Engineer: The target is a carrier domain-containing protein from Actinokineospora. Where does the nanobody sit on it?

Target sequence: MCISHEIAGMVRQVAQSCGGQVPEIGPNATLEGDLRFDSVDLAALQAALARRFGPGVDLPAHVNSLPLEAIIGLTVADVVDHVRAAVAG

Starting nanobody: EVQLVESGGGLVKPGGSLRLSCAASGFTGFFSGDAWFRQAPGKEREFVSKISFRGYTKYADSVKGRFTISRDNAKNSLYLQMNSLRAEDTAVYYCARFFFEGSELIEIWGQGTLVTVSS

Backbone model:
Amino acid sequence: MCISHEIAGMVRQVAQSCGGQVPEIGPNATLEGDLRFDSVDLAALQAALARRFGPGVDLPAHVNSLPLEAIIGLTVADVVDHVRAAVAG
Amino acid sequence: EVQLVESGGGLVKPGGSLRLSCAASGFTGFFSGDAWFRQAPGKEREFVSKISFRGYTKYADSVKGRFTISRDNAKNSLYLQMNSLRAEDTAVYYCARFFFEGSELIEIWGQGTLVTVSS
Repeated sequence: MCISHEIAGMVRQVAQSCGGQVPEIGPNATLEGDLRFDSVDLAALQAALARRFGPGVDLPAHVNSLPLEAIIGLTVADVVDHVRAAVAG
Repeated sequence: EVQLVESGGGLVKPGGSLRLSCAASGFTGFFSGDAWFRQAPGKEREFVSKISFRGYTKYADSVKGRFTISRDNAKNSLYLQMNSLRAEDTAVYYCARFFFEGSELIEIWGQGTLVTVSS
């Protein structure tokens, strides 16, 4: 069972609730640009991540520590990397 | 401090148009998004339209093709152009801004502007 596969599924579920069009979700898909996430969508993803991986996962806090260009470019792979780091730590 | 103030509401006949404005001042955090919601008497507040930090738009099915959301960053203003208005569009319209402050999702709402569509 791969953490990246589970997280991609969570991202797809949140993206589907945003509208009718859901693009192909690969590791390089950006949350803001490709998936059109806003703060409500990020909150939904965070809730799913915390339920599955525990309260040590805090994606909004991580994003808040990033410069704007990194936030805009934040990908599904970056989310996976953050979750792996949080659960290992 | 984030503050939202709506204007442009009024009485209009069916088929008419109105343009709502929302003066949005203050700084917001990452992934911020601006939206219009509406609440008819005796009903729950419902989503109308939103525009993302980078300008991507979404509309409720009931308003697609009739309403257009836009934002003018130079004027710090959010707009809702409402065309082909119908009686069911009668409601108090609210602008809203959503953003994170740390880990907390913050919702800031305006006071609302009344739109009445009536013969």

Analyst: The site is largely helical, with the target's nonpolar Leu42, Val63 and Ile71 alongside acidic Glu32 and Asp38. All three nanobody CDR loops reach it, and numbering is sequential along each chain. Every effect on binding here comes from computation on modelled structures, not from experiment.

Engineer: What does G33V do in CDR1?

Analyst: Predicted binding is greatly improved. Binder Gly33 has no stable contact, whereas valine rests against target Asp38. Added surface or a stiffer loop may outweigh losing the Lys50 salt bridge to target Asp41 and the Arg54 contact with target Ile72. This variant becomes the parent sequence.

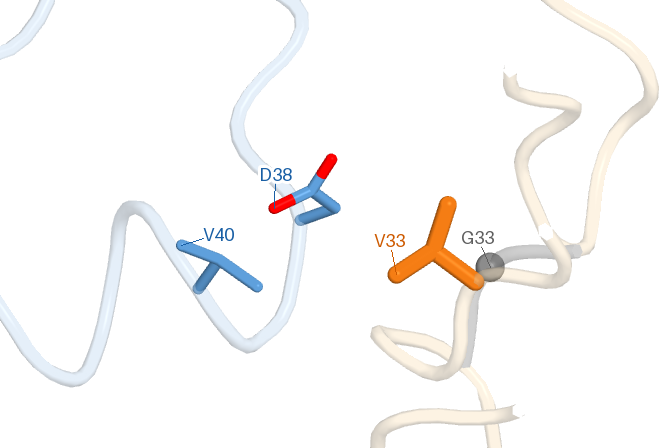
G33V is shown with the old residue in gray, the new in orange, and target Asp38 and Val40 in blue. These views use one predicted model apiece and draw its polar contacts as dashes; some don't hold up in repeat predictions, and the text doesn't count them.

Engineer: And G29D, in the same loop?

Analyst: Predicted binding is essentially unchanged. Glycine has no steady partner and aspartate only grazes target Ser39, suggesting a peripheral position. Binder Lys50 regains its bridge to target Asp41, but the parent sequence stays.

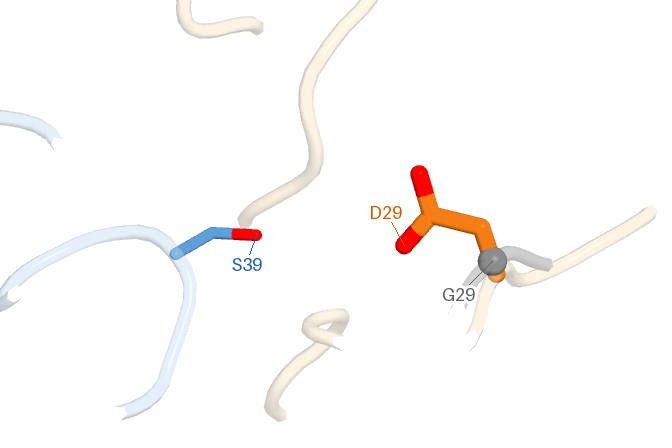
G29D is shown with target Ser39.

Engineer: How about F30Y and S32A, with E101S in CDR3?

Analyst: That is a poorer predicted binder. Phe30 lies against target Glu32, Leu68, Ile71 and Ile72; tyrosine keeps only Ile71, adding Val63 and a backbone hydrogen bond to Ser39. Binder positions 32 and 101 make little or no contact either way, while Ser103 loses its hydrogen bond to target Asp58. No single replacement can be blamed.

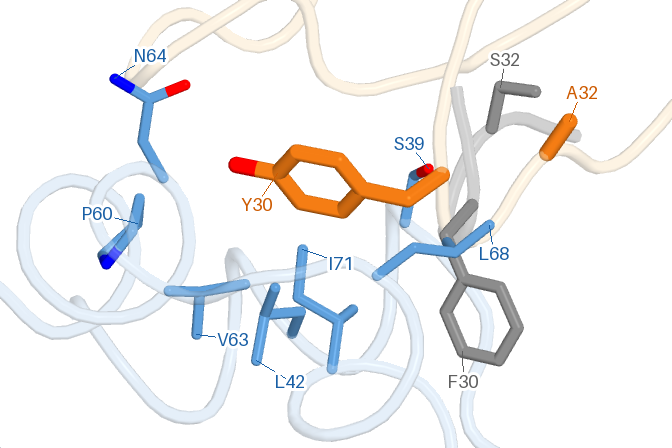
F30Y and S32A appear with target Ser39, Val63, Leu68 and Ile71.

Engineer: What happens with F31K in CDR1?

Analyst: Predicted binding is sharply reduced. Phe31 nestles among target Glu32, Phe37, Asp38, Ser39, Leu42, Val63 and Ile71. Lysine keeps a backbone hydrogen bond to Ser39 but otherwise meets only target Asn64. A charged, flexible chain probably cannot fill this hydrophobic pocket as the ring does.

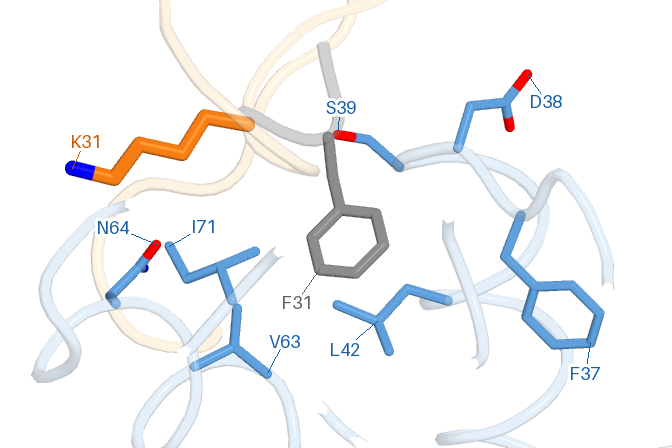
F31K is shown with target Phe37, Leu42, Val63 and Asn64.

Engineer: And F100Q in CDR3?

Analyst: It is computed to be unfavorable. Phe100 covers target Ser39, Leu42, Ala43 and Pro60. Glutamine retains Leu42 and Pro60 and hydrogen-bonds to the Ser39 backbone, but loses Ala43. The new bond apparently does not repay the lost nonpolar surface.

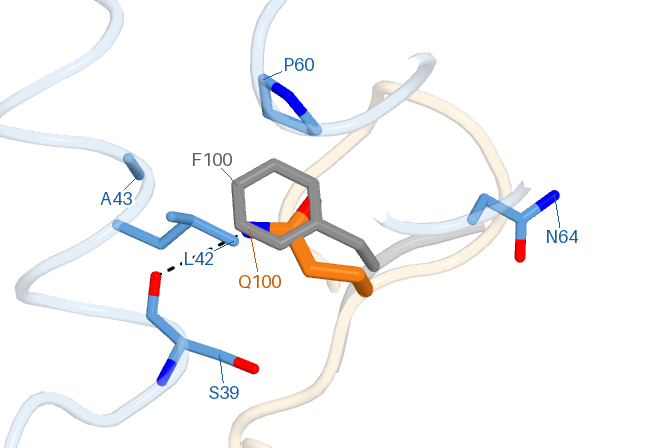
F100Q appears with target Ser39, Leu42, Ala43 and Pro60.

Engineer: What about S103Y, further along that loop?

Analyst: This variant is a much poorer predicted binder. Serine hydrogen-bonds to target Asp58, whereas tyrosine leans on target Ala61. The longer side chain likely puts its hydroxyl out of position for the carboxylate.

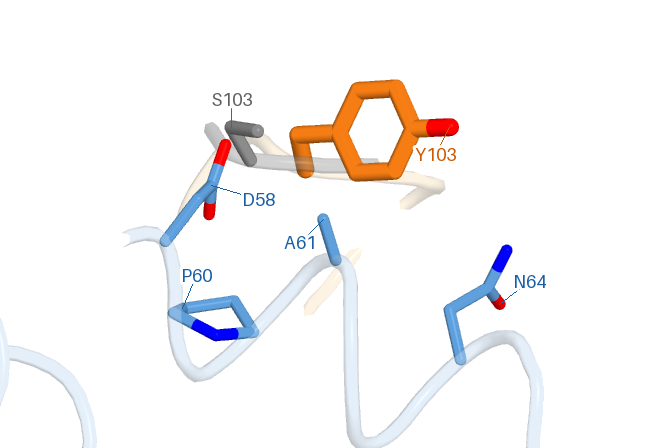
S103Y is shown with target Asp58 and Ala61.

Engineer: Suppose Y56F in CDR2 comes with G102I and L105Y in CDR3.

Analyst: Predicted binding is improved. Phe56 touches target Glu32 and Arg36, as tyrosine does. Ile102 settles against target Ala61, which glycine merely brushes, and Tyr105 adds target Val40 to leucine's contacts with Ser39 and Ala43. Fuller nonpolar coverage may explain the gain, though the contributions are not separated. All three replacements enter the parent sequence.

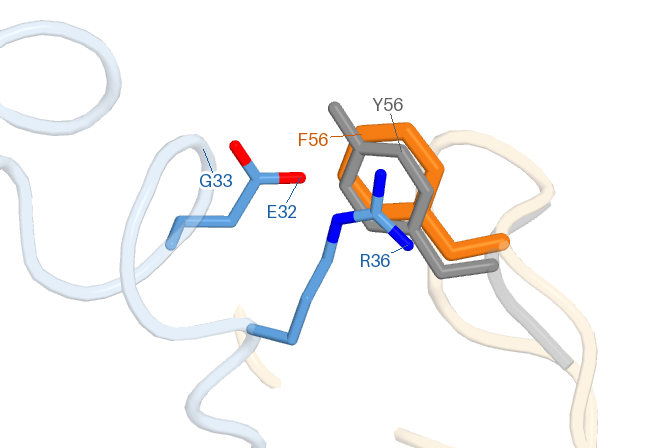
Y56F appears with target Glu32, Gly33 and Arg36.

Engineer: What do F30Y, I102G and Y105L do together?

Analyst: They are computed to be strongly unfavorable. Tyr30 trades target Glu32, Leu68 and Ile72 for Val63 and Asn64. Gly102 scarcely reaches target Ala61, and Leu105 holds only target Ser39. Both loops lose packing, so either could be responsible.

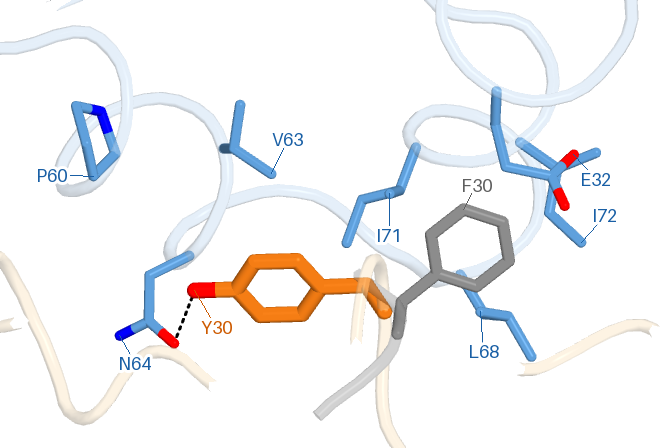
F30Y is shown with target Val63, Asn64, Leu68 and Ile72.

Engineer: And R54S in CDR2?

Analyst: Predicted binding is greatly reduced. Arg54 lies against target Glu32 and forms a salt bridge with it, while serine offers only a hydrogen bond. Arginine's charge and reach probably both matter. Binder Ile102 also loses target Ala61.

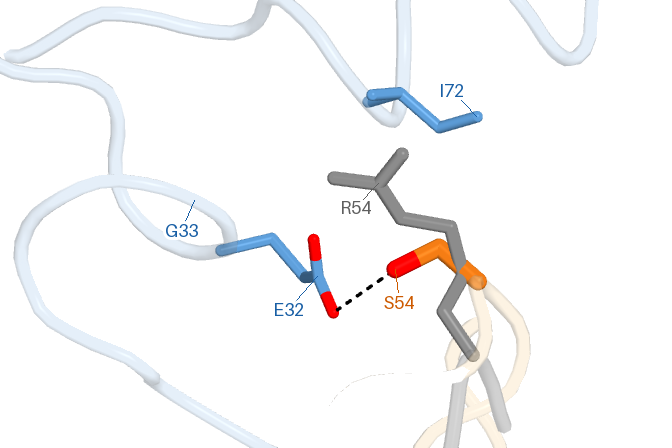
R54S appears with target Glu32, Gly33 and Ile72.

Engineer: How does a variant with F30Y, R54H and I102T fare?

Analyst: It is a far poorer predicted binder. Tyr30 leaves phenylalanine's patch for target Val63 and Asn64, hydrogen-bonding to the Pro60 backbone. His54 touches target Ile72 but has a hydrogen bond in place of the Glu32 salt bridge, and Thr102 gives up target Ala61. New backbone hydrogen bonds to target Ser39 seem not to compensate, though the blame cannot be divided.

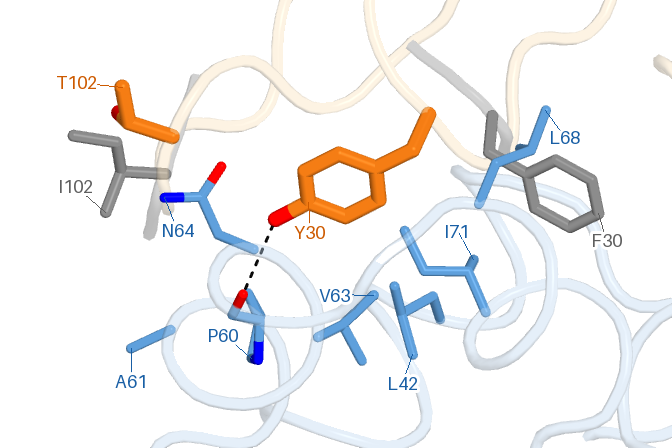
F30Y and I102T are shown with target Pro60, Ala61, Val63 and Asn64.

Engineer: What about F100L?

Analyst: That replacement is computed to be highly unfavorable. Phenylalanine spans target Ser39, Leu42, Ala43 and Pro60, but the leucine variant cannot be placed reliably, so contacts cannot explain the result. Hydrophobicity alone may be insufficient here.

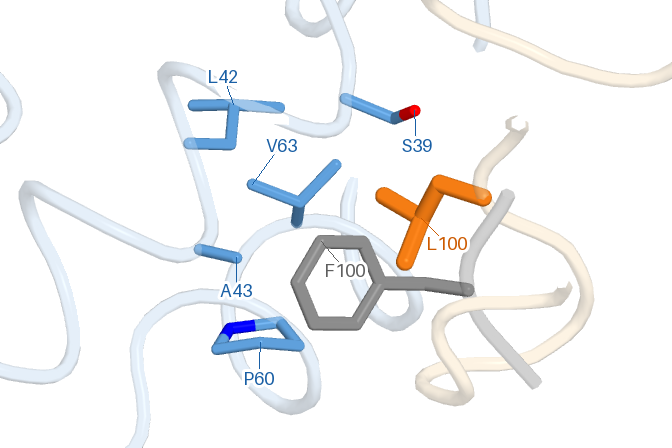
F100L appears with target Ser39, Leu42, Ala43 and Pro60.

Engineer: And Y105A?

Analyst: Predicted binding is much reduced, and the modelled arrangement is uncertain. Tyrosine covers target Ser39, Val40 and Ala43, a surface presumably too broad for a methyl group.

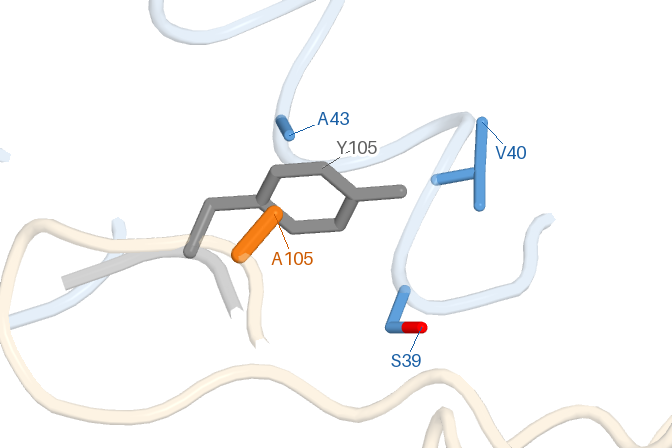
Y105A is shown with target Ser39, Val40 and Ala43.

Engineer: What does F56E do?

Analyst: It gives a poorer predicted binder. Glutamate keeps the ring's contact with target Arg36 and adds a salt bridge there, but loses target Glu32, whose like charge may repel it. Binder Ile102 also parts from target Ala61.

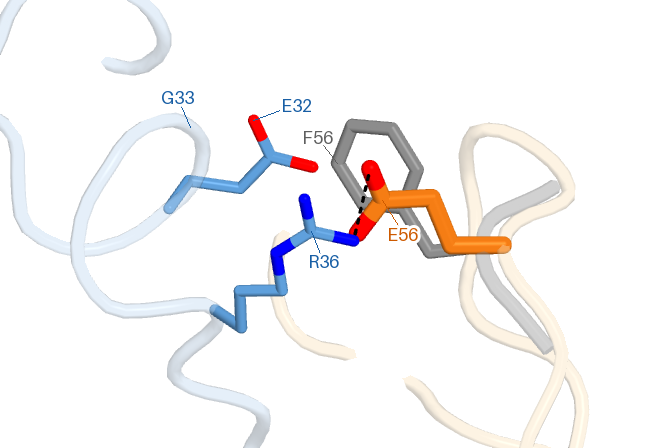
F56E appears with target Glu32, Gly33 and Arg36.

Engineer: How about combining F31H, R54K and S103A?

Analyst: Predicted binding is severely reduced, with no dependable structure to inspect. The replacements alter the ring in the hydrophobic pocket, the partner of target Glu32 and the hydroxyl that meets target Asp58. Any of these could contribute.

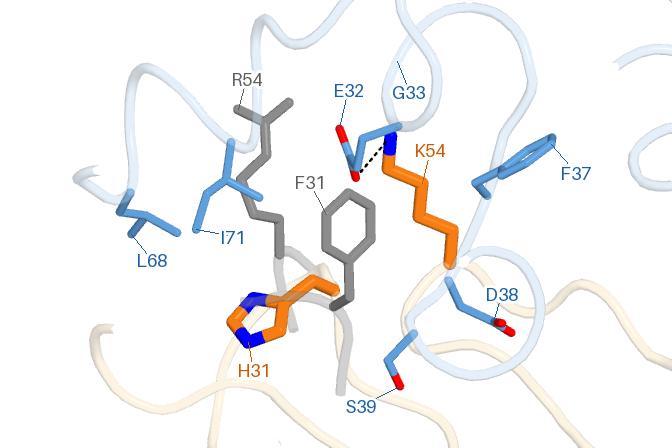
F31H and R54K are shown with target Glu32, Phe37, Asp38 and Ile71.

Engineer: And Y105D?

Analyst: It is computed to be very unfavorable, and the new contacts are uncertain. Aspartate would put a short, charged group where tyrosine covers target Val40 and Ala43. Since alanine also fares badly, losing the ring may be explanation enough.

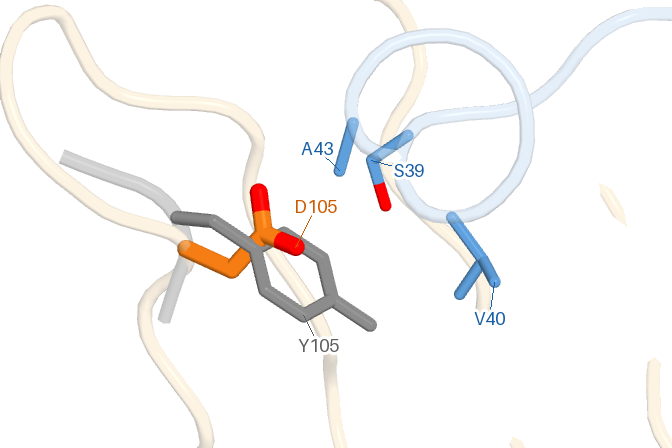
Y105D appears with target Ser39, Val40 and Ala43.

Engineer: What about R54Y, with F98L and I102W in CDR3?

Analyst: This is a much poorer predicted binder, with no trustworthy placement. In the parent sequence, these positions meet target Glu32, Val40 and Ala61, respectively. Tyrosine cannot form arginine's salt bridge, but the size changes at the other positions may also matter.

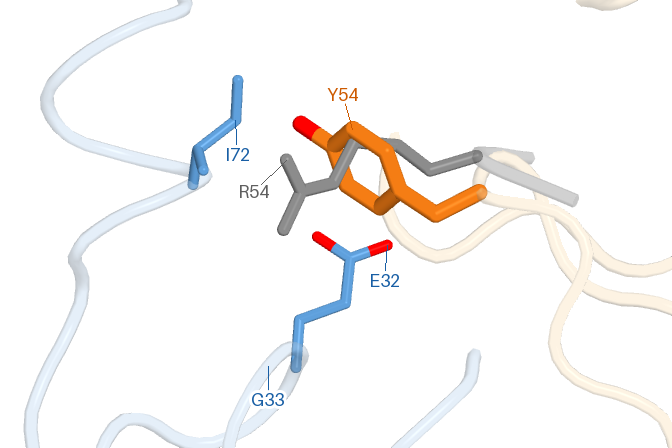
R54Y is shown with target Glu32, Gly33 and Ile72.

Engineer: Which design is best overall?

Analyst: The one carrying G33V, Y56F, G102I and L105Y. Its predicted binding is greatly improved over the start, and its interface is modelled with confidence.

Final nanobody: EVQLVESGGGLVKPGGSLRLSCAASGFTGFFSVDAWFRQAPGKEREFVSKISFRGFTKYADSVKGRFTISRDNAKNSLYLQMNSLRAEDTAVYYCARFFFEISEYIEIWGQGTLVTVSS

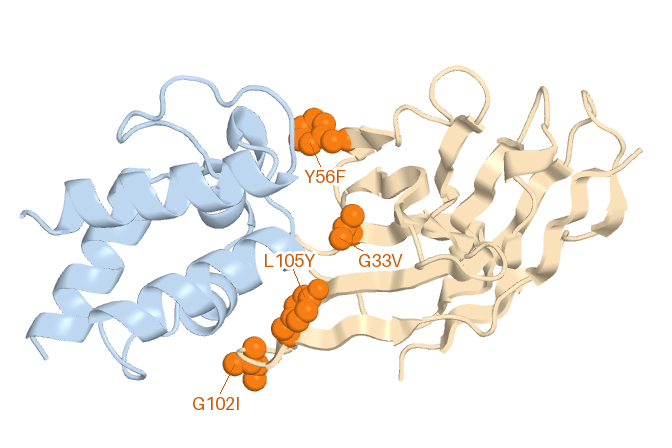
The whole final complex shows the target in pale blue, the binder in pale orange, and side chains that differ from the start as orange spheres.

Engineer: What does this target want from a binder?

Analyst: The predictions favor aromatic coverage of its nonpolar surface: binder Phe31 among target Phe37, Leu42, Val63 and Ile71, Phe100 over target Leu42 and Pro60, and Tyr105 over target Val40 and Ala43. They also favor valine over glycine at binder position 33, Arg54 paired with target Glu32, and a small hydrogen-bond donor, Ser103, at target Asp58. Binder Phe30, Phe56 and Ile102 supply further packing, though their individual value is less certain.

They disfavor shrinking the key rings, putting lysine at binder position 31 or an acid at 56 or 105, and removing the charge at 54. Tyr30 appears only in unfavorable combinations. A new hydrogen bond or salt bridge does not seem worth giving up existing packing.